# Tuning a nanobody against ribosomal protein uL11

The target was large ribosomal subunit protein uL11 from Methanospirillum hungatei JF-1: MAEVVEVLVPGGKATAGPPLGPALGPLGINVKAVVDEINKKTASFNGMQVPVRVEVDEKKNFTISVGIPPTTALIMKEAGVEKGSGEPNTKIVGDVPLEAAVTIAKMKLDDMLSYDLKNAVKEVVGTCVSLGITVSGKKPKDMLKEIDSGAHDAVLVG

The starting binder was this nanobody: EVQLVESGGGLVQPGGSLRLSCAASGGTISSGQMGWFRQAPGKEREFVAAIYPATGNTAYADSVKGRFTISADNSKNTAYLQMNSLKPEDTAVYYCAKARTFGRRDWGQGTLVTVSS

In silico complex, binder last:
Amino acid sequence: MAEVVEVLVPGGKATAGPPLGPALGPLGINVKAVVDEINKKTASFNGMQVPVRVEVDEKKNFTISVGIPPTTALIMKEAGVEKGSGEPNTKIVGDVPLEAAVTIAKMKLDDMLSYDLKNAVKEVVGTCVSLGITVSGKKPKDMLKEIDSGAHDAVLVG
Amino acid sequence: EVQLVESGGGLVQPGGSLRLSCAASGGTISSGQMGWFRQAPGKEREFVAAIYPATGNTAYADSVKGRFTISADNSKNTAYLQMNSLKPEDTAVYYCAKARTFGRRDWGQGTLVTVSS
């Protein structure tokens, strides 16, 4: 029976410490080999949190799959910030253009149940609320109203 | 991996209403998208509705828009599907789903809804 470990790691900068070491050590595999392969496969994400799935078979071979980074991580990269706001309603820490939110939404479609770009964009914009990040200079809640009214449908096709 | 348990299915007359529940354990519903699918006998499983519990954003299949409402209660870790104005073609096993990374989904065992005179 295969064992599966799924964790978020900083792309290209994973270590044998937590969360990988404690998760993988009991499986009796070479944790350093796993870390090296993770860093090889996630190098392009350099520092961004990225989901990684490690499957270990009965013969202690491992297979590594790399997922799509969390929406929060993608937004923070676009805004150039390392942390969301501690007071998102009053402390704005960044801005992303709506076009970037569309690009992020397109990346996330395969992880959605509905495969609906407009709803995917709304989820990206809605996530900006908790991060304290504006969208094209507007509060995320105001941008959501514009999207719902159809004001941006031309850029949401597709 | 999140465990999903549906409830609330049953027999109902056309025009009637049912409310389905999907209780989650082993993970939070607010970490992704929750939804409902249905499968009638001899047909493929089809999308019904979805919600992002963290933001409240919803999506519906055209065949259920205006009749079904999806909602979530994050404090109870539960998603709901309110089904109104039910029709015989709504008869199906309804499955709760949670979206996961890597394009995967956690599925419940299903709850049968029969709409019949």

The site spanned a strand surface on the target (E6, P51 to R53, S65 and V66, with G67 just beyond), a loop carrying M112, L113, S114 and D116, and helical residues including D110, D111, N119, K122 and E123. Numbering runs sequentially along each chain, without an antibody scheme.

All structures and binding outcomes here are predictions, with no measurements behind them. Each mutant was made from, and compared with, the best design so far, called the reference.

## T55V and R105Y

Changing T to V at position 55 and R to Y at position 105 made the modelled interaction much weaker. In CDR2, T55 had hydrogen-bonded to target E123, which valine's side chain cannot do. In CDR3, R105 had rested against target L113. The mutant could not be placed reliably, and either substitution may have been responsible.

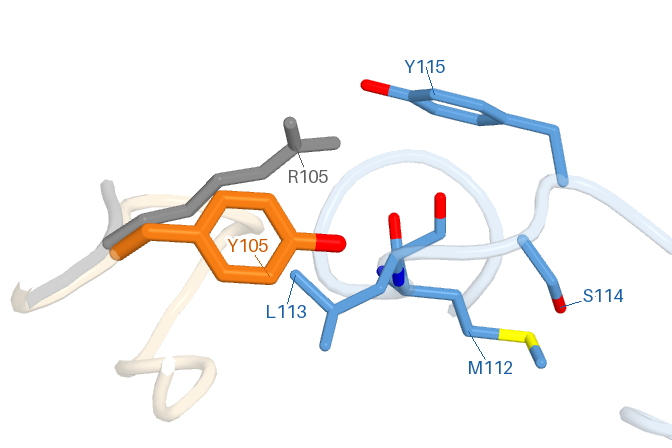
R105Y (old side chain gray, new orange) overlaid on the earlier pose, with target M112, L113, S114 and Y115 in blue. Each close-up shows one of several predicted models, with close polar atoms joined by dashes; only those that persist from model to model count as bonds in the text.

## R104Y

R to Y at position 104 was expected to reduce affinity sharply. This CDR3 arginine had formed a salt bridge with target E6, though it also lay near the like-charged R53. The mutant had no dependable pose. Losing the bridge probably contributed, and a rigid ring may have fitted poorly too.

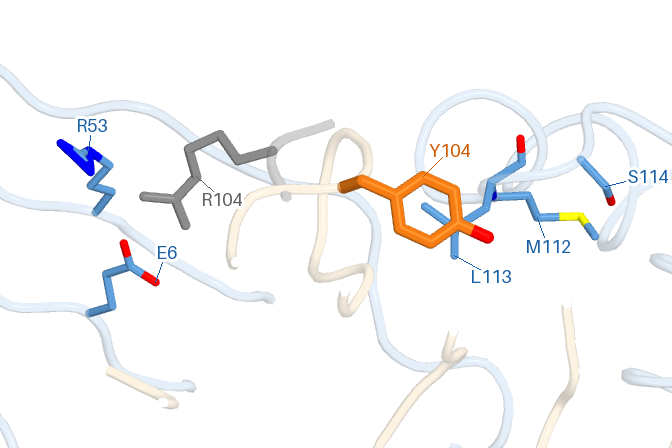
R104Y overlaid on the earlier pose, with target E6, R53, M112, L113 and S114.

## G103D

With G to D at position 103, the modelled interaction became far weaker. The CDR3 glycine had made a backbone hydrogen bond to target D111. The mutant's placement was uncertain, but a carboxylate beside target D110 and D111 would plausibly be repelled.

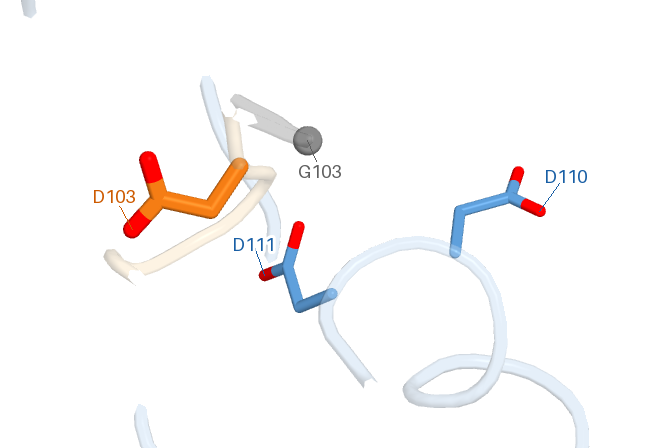
G103D overlaid on the earlier pose, with target D110 and D111.

## Q33V and Y52H

A large drop in predicted affinity followed Q to V at position 33 and Y to H at position 52. Q33, in CDR1, had lain against target L113 and hydrogen-bonded to its backbone, while Y52, in CDR2, had covered target M112 and E123. Valine lacks the amide, and histidine offers a smaller, more polar ring. No clear binding mode emerged to show which mattered more.

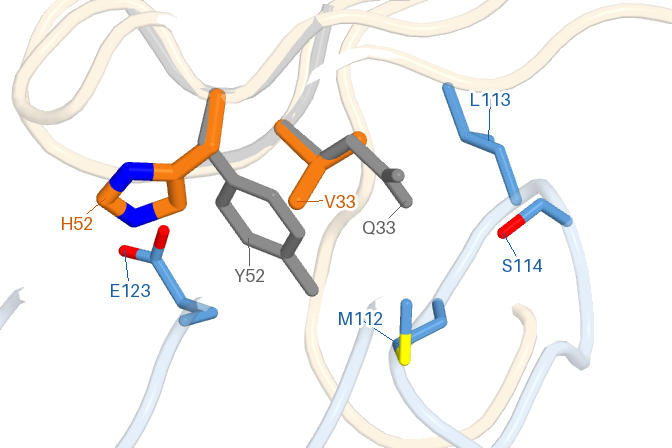
Q33V and Y52H overlaid on the earlier pose, with target M112, L113, S114 and E123.

## A50I and A99D

The mutant with A to I at position 50 and A to D at position 99 had a much weaker modelled interaction. Both alanines, in CDR2 and CDR3 respectively, had touched target L113. Isoleucine might crowd that leucine, and aspartate would put a charge against its nonpolar side chain. Without a credible pose, both explanations remained conjecture.

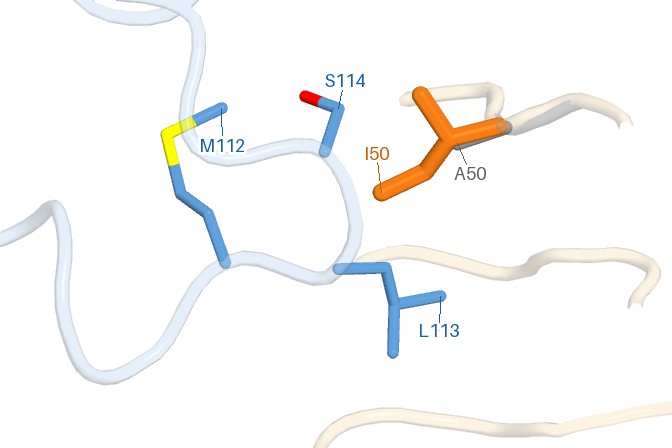
A50I overlaid on the earlier pose, with target M112, L113 and S114.

## F102D and R104Q

Substituting F to D at position 102 and R to Q at position 104 was expected to reduce affinity greatly. The CDR3 phenylalanine had spread across target P51, V52, R53, S65, V66 and G67, a surface that a short, charged aspartate could hardly cover. Glutamine also gave up the charge that paired with target E6. The resulting complex was too uncertain to interpret.

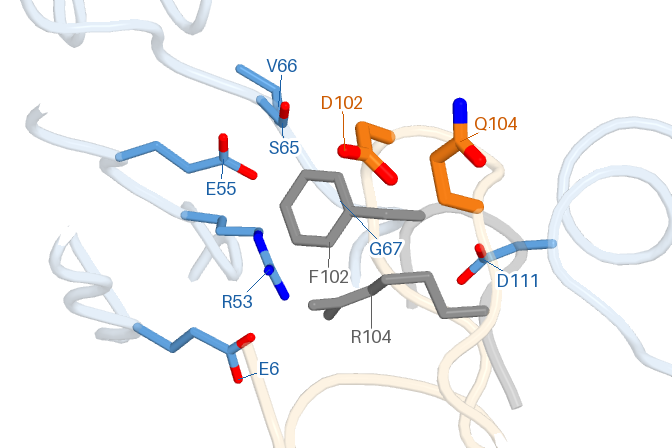
F102D and R104Q, with target E6, R53, E55, S65, V66, G67 and D111.

## G103K

G to K at position 103 strengthened the modelled interaction. The backbone hydrogen bond to target D111 survived, and the lysine lay along target D110 and formed a salt bridge with it. Together with the aspartate result, this suggested that the acidic patch favors a positive partner.

CDR2 contacts shifted as well. Binder N57 traded its hydrogen bond to the target K122 backbone for bonds to the side chain and backbone of target N119, which the backbone of binder T58 also engaged. This mutant became the reference.

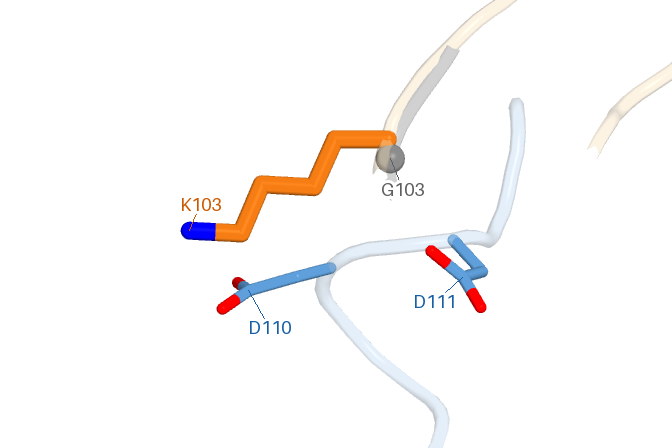
G103K, with target D110 and D111.

## Q33T

After Q to T at position 33, the modelled interaction was far weaker than the reference's, and no trustworthy pose was found. Threonine can form hydrogen bonds but, like the valine tried earlier, is short and branched near the backbone. Glutamine's length may be what lets it both lie against target L113 and reach that residue's backbone.

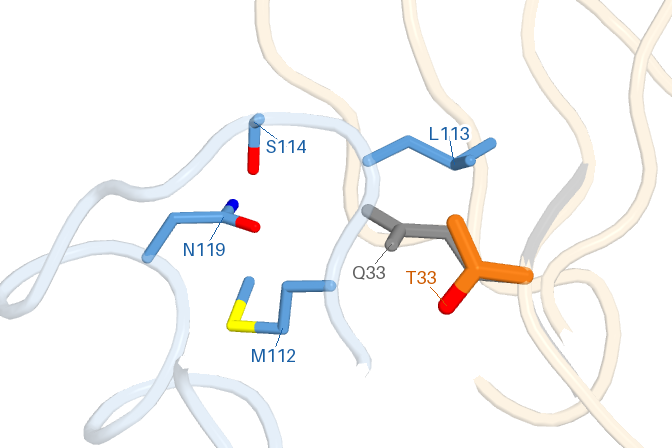
Q33T overlaid on the earlier pose, with target M112, L113, S114 and N119.

## F102I

Predicted affinity fell steeply with F to I at position 102, and the binder's placement became unreliable. Isoleucine kept the position hydrophobic, so that property alone seemed insufficient. A compact, branched side chain probably could not match the ring's coverage of the target around P51 and V66.

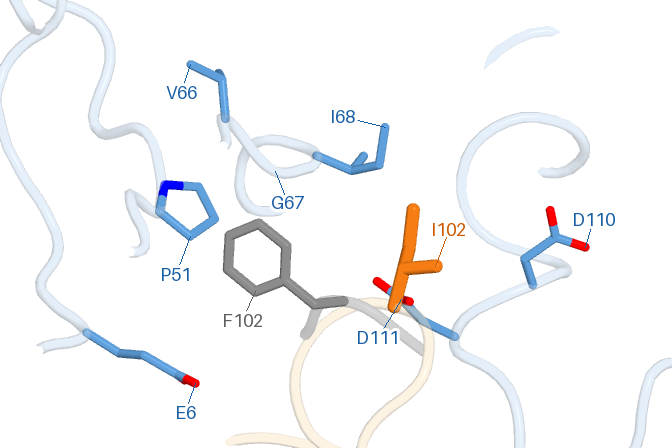
F102I overlaid on the earlier pose, with target E6, P51, V66, G67, I68, D110 and D111.

## Y52D and R105K

Y to D at position 52, paired with R to K at position 105, was expected to reduce affinity. D52 lost the ring's contact with target M112 and brought a negative charge close to target E123, while binder T55 let go of E123. K105 still touched target L113 but lacked the hydrogen bond that R105 made to the target M112 backbone in the reference.

Binder N57 also lost its bond to the target N119 backbone, although binder A50 picked up contact with L113. Either substitution could account for the decline.

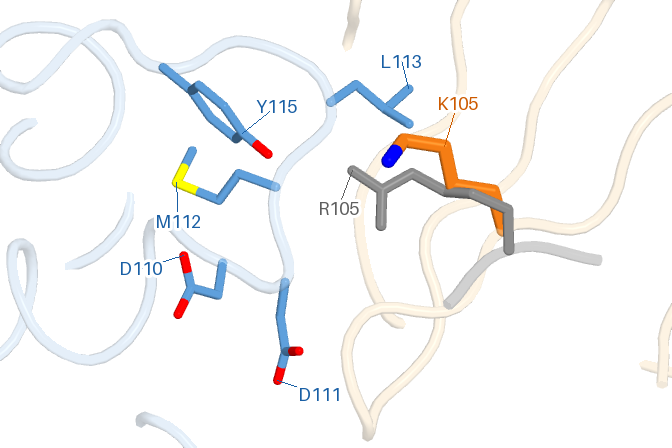
R105K, with target D110, D111, M112, L113 and Y115.

## Y52F and A59T

The modelled interaction got stronger with Y to F at position 52 and A to T at position 59. F52 covered target M112 and E123 as tyrosine had, suggesting that the hydroxyl was dispensable. T59, in CDR2, kept alanine's contact with target N119 and added a hydrogen bond to target D116. Elsewhere, binder A50 met target L113, and binder R105 bonded to that leucine's backbone.

The bond to D116 is an appealing explanation, but neither substitution was tested alone. Both joined K103 in the new reference.

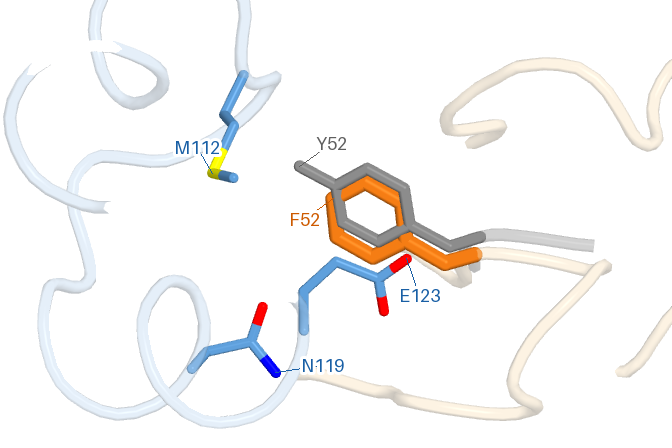
Y52F, with target M112, N119 and E123.

## N57S and T59R

Combining N to S at position 57 with T to R at position 59 was expected to reduce affinity severely. N57 had hydrogen-bonded to target E123 and to both the side chain and backbone of target N119, whereas serine kept only the N119 side chain. R59 formed a salt bridge with target D116 but no longer rested on N119. Binder F47 and A50 also lost touch with target L113. The new charge pair apparently could not offset these losses.

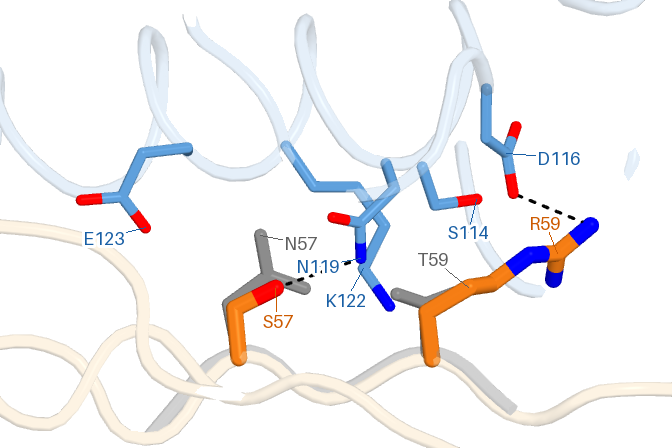
T59R and N57S, with target S114, D116, N119, K122 and E123.

## F102L and R104V

F to L at position 102 and R to V at position 104 together weakened the modelled interaction. Leucine retained target R53, S65, V66 and G67 and the backbone hydrogen bond to D111, but fell short of P51 and V52. Valine lost the salt bridge with target E6 and only grazed R53.

This setback was milder than those with I102 or Y104, each judged against an earlier reference. Side-chain shape may therefore matter at both positions, and the missing bridge alone seems unlikely to explain the tyrosine result.

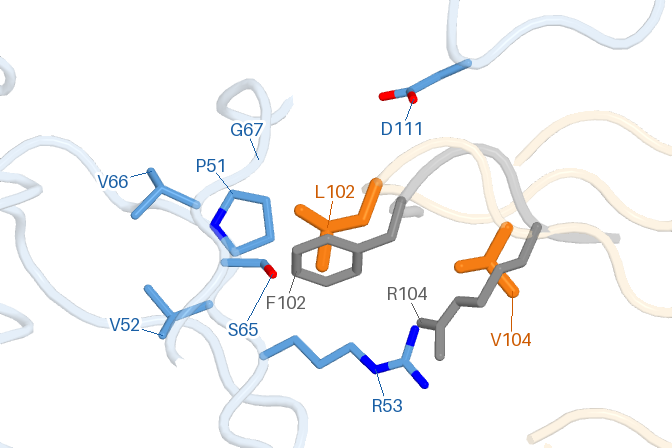
F102L and R104V, with target P51, V52, R53, S65, V66, G67 and D111.

## F52H and K103Y

Affinity was expected to fall a long way with F to H at position 52 and K to Y at position 103. Histidine replaced the nonpolar ring on target M112, and tyrosine removed the charge that paired with target D110. No convincing pose remained. Both mutants containing H52 fared very poorly, but each carried another substitution, so histidine could not be singled out.

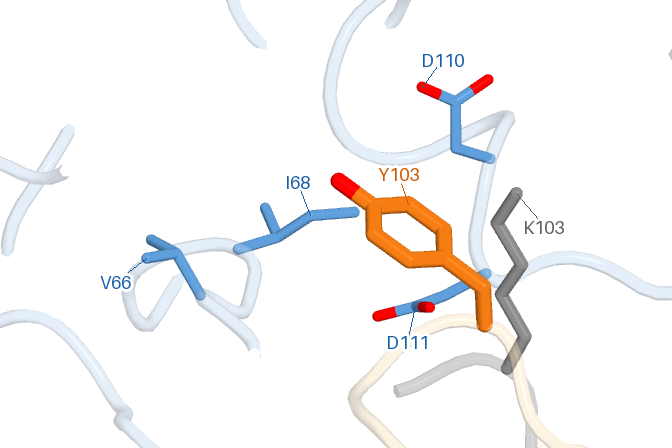
K103Y, with target V66, I68, D110 and D111.

## G35A

G to A at position 35 left the modelled interaction much weaker. The CDR1 glycine had only brushed target L113, and alanine made fuller contact. However, binder F47 and A50 lost their contacts with that leucine, and binder K103 lost its salt bridge with target D110. The added methyl group probably took up room that L113 needed to settle into its pocket.

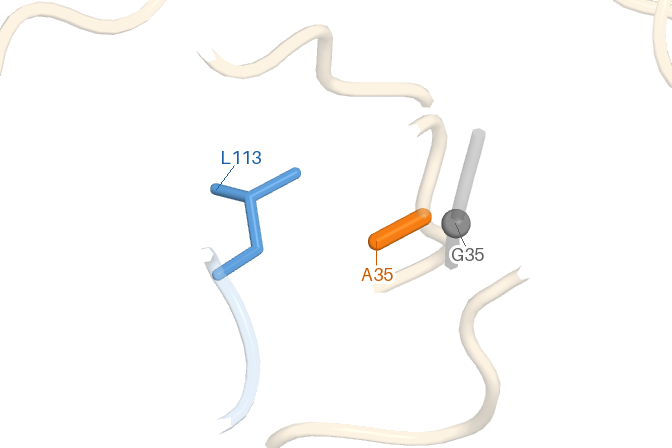
G35A, with target L113.

## N57Q

Lengthening N to Q at position 57 was expected to reduce affinity. Glutamine leaned on target K122 instead of hydrogen-bonding to target N119 and E123, and the backbone of binder T58 lost N119 too. Binder A97 gained a contact with target L113. The amide was the same, but an extra methylene seemed to carry it past its partners.

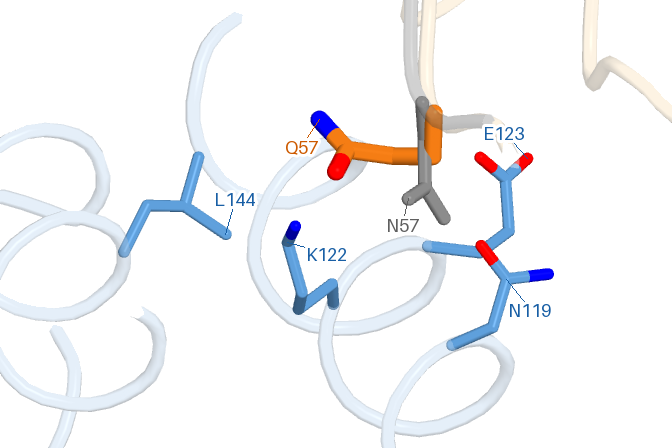
N57Q, with target N119, K122, E123 and L144.

## N57E

The modelled interaction weakened with N to E at position 57. Glutamate formed a salt bridge with target K122 but gave up asparagine's hydrogen bonds to N119 and E123. Binder T55 and A97 gained contacts with target G126 and L113 respectively, while binder A50 lost L113 and binder K103 lost its bridge to D110. As the serine and glutamine mutants also suggested, asparagine's particular geometry appeared hard to replace.

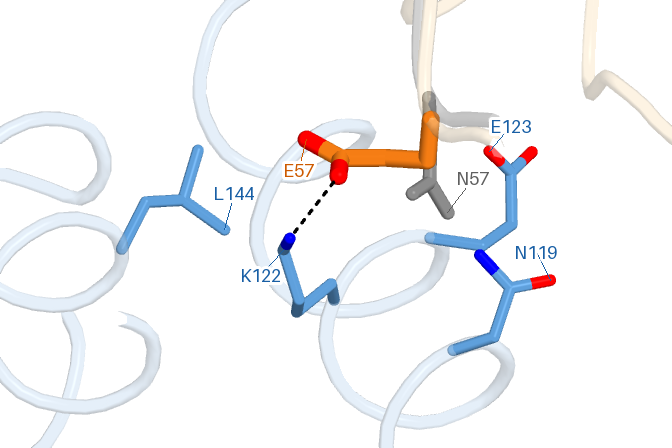
N57E, with target N119, K122, E123 and L144.

## The resulting design

The best design carried G to K at position 103, Y to F at position 52 and A to T at position 59. Its interface was predicted with confidence, and its modelled interaction was much stronger than the starting nanobody's.

Its sequence was: EVQLVESGGGLVQPGGSLRLSCAASGGTISSGQMGWFRQAPGKEREFVAAIFPATGNTTYADSVKGRFTISADNSKNTAYLQMNSLKPEDTAVYYCAKARTFKRRDWGQGTLVTVSS

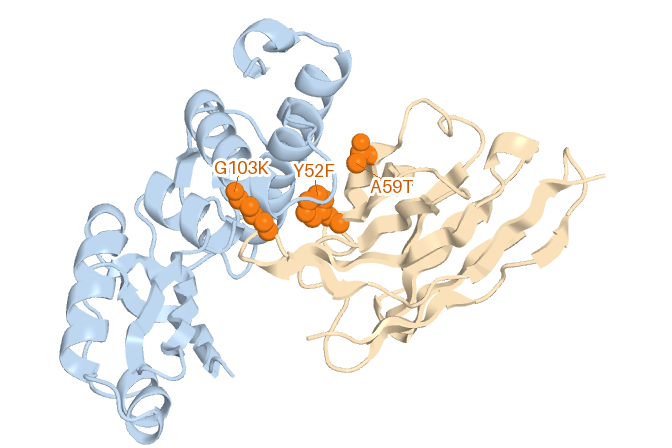
The whole final complex, with the target pale blue, the binder pale orange and the substituted side chains as orange spheres.

## What uL11 wants from a binder

The predictions favor a snug pocket for target L113, lined by binder Q33, F37, F47, A50, A99 and R105. They favor glutamine at 33 and arginine at 105 for reaching the target loop's backbone, and glycine at 35 for leaving room. Added bulk or negative charge in this pocket looks best avoided.

In CDR3, they favor phenylalanine at 102 across the target's strands, lysine rather than an acid at 103 beside target D110, and arginine at 104 facing target E6. In CDR2, the preferred set is phenylalanine at 52 over target M112, threonine at 55 for E123, asparagine at 57 for N119 and E123, and threonine at 59 for D116. The preferences at 52, 55, 59 and 105 rest on paired substitutions and are less certain.

Above all, the predictions argue against adding a salt bridge or a closer contact at the expense of the existing hydrogen bonds and the fit around target L113.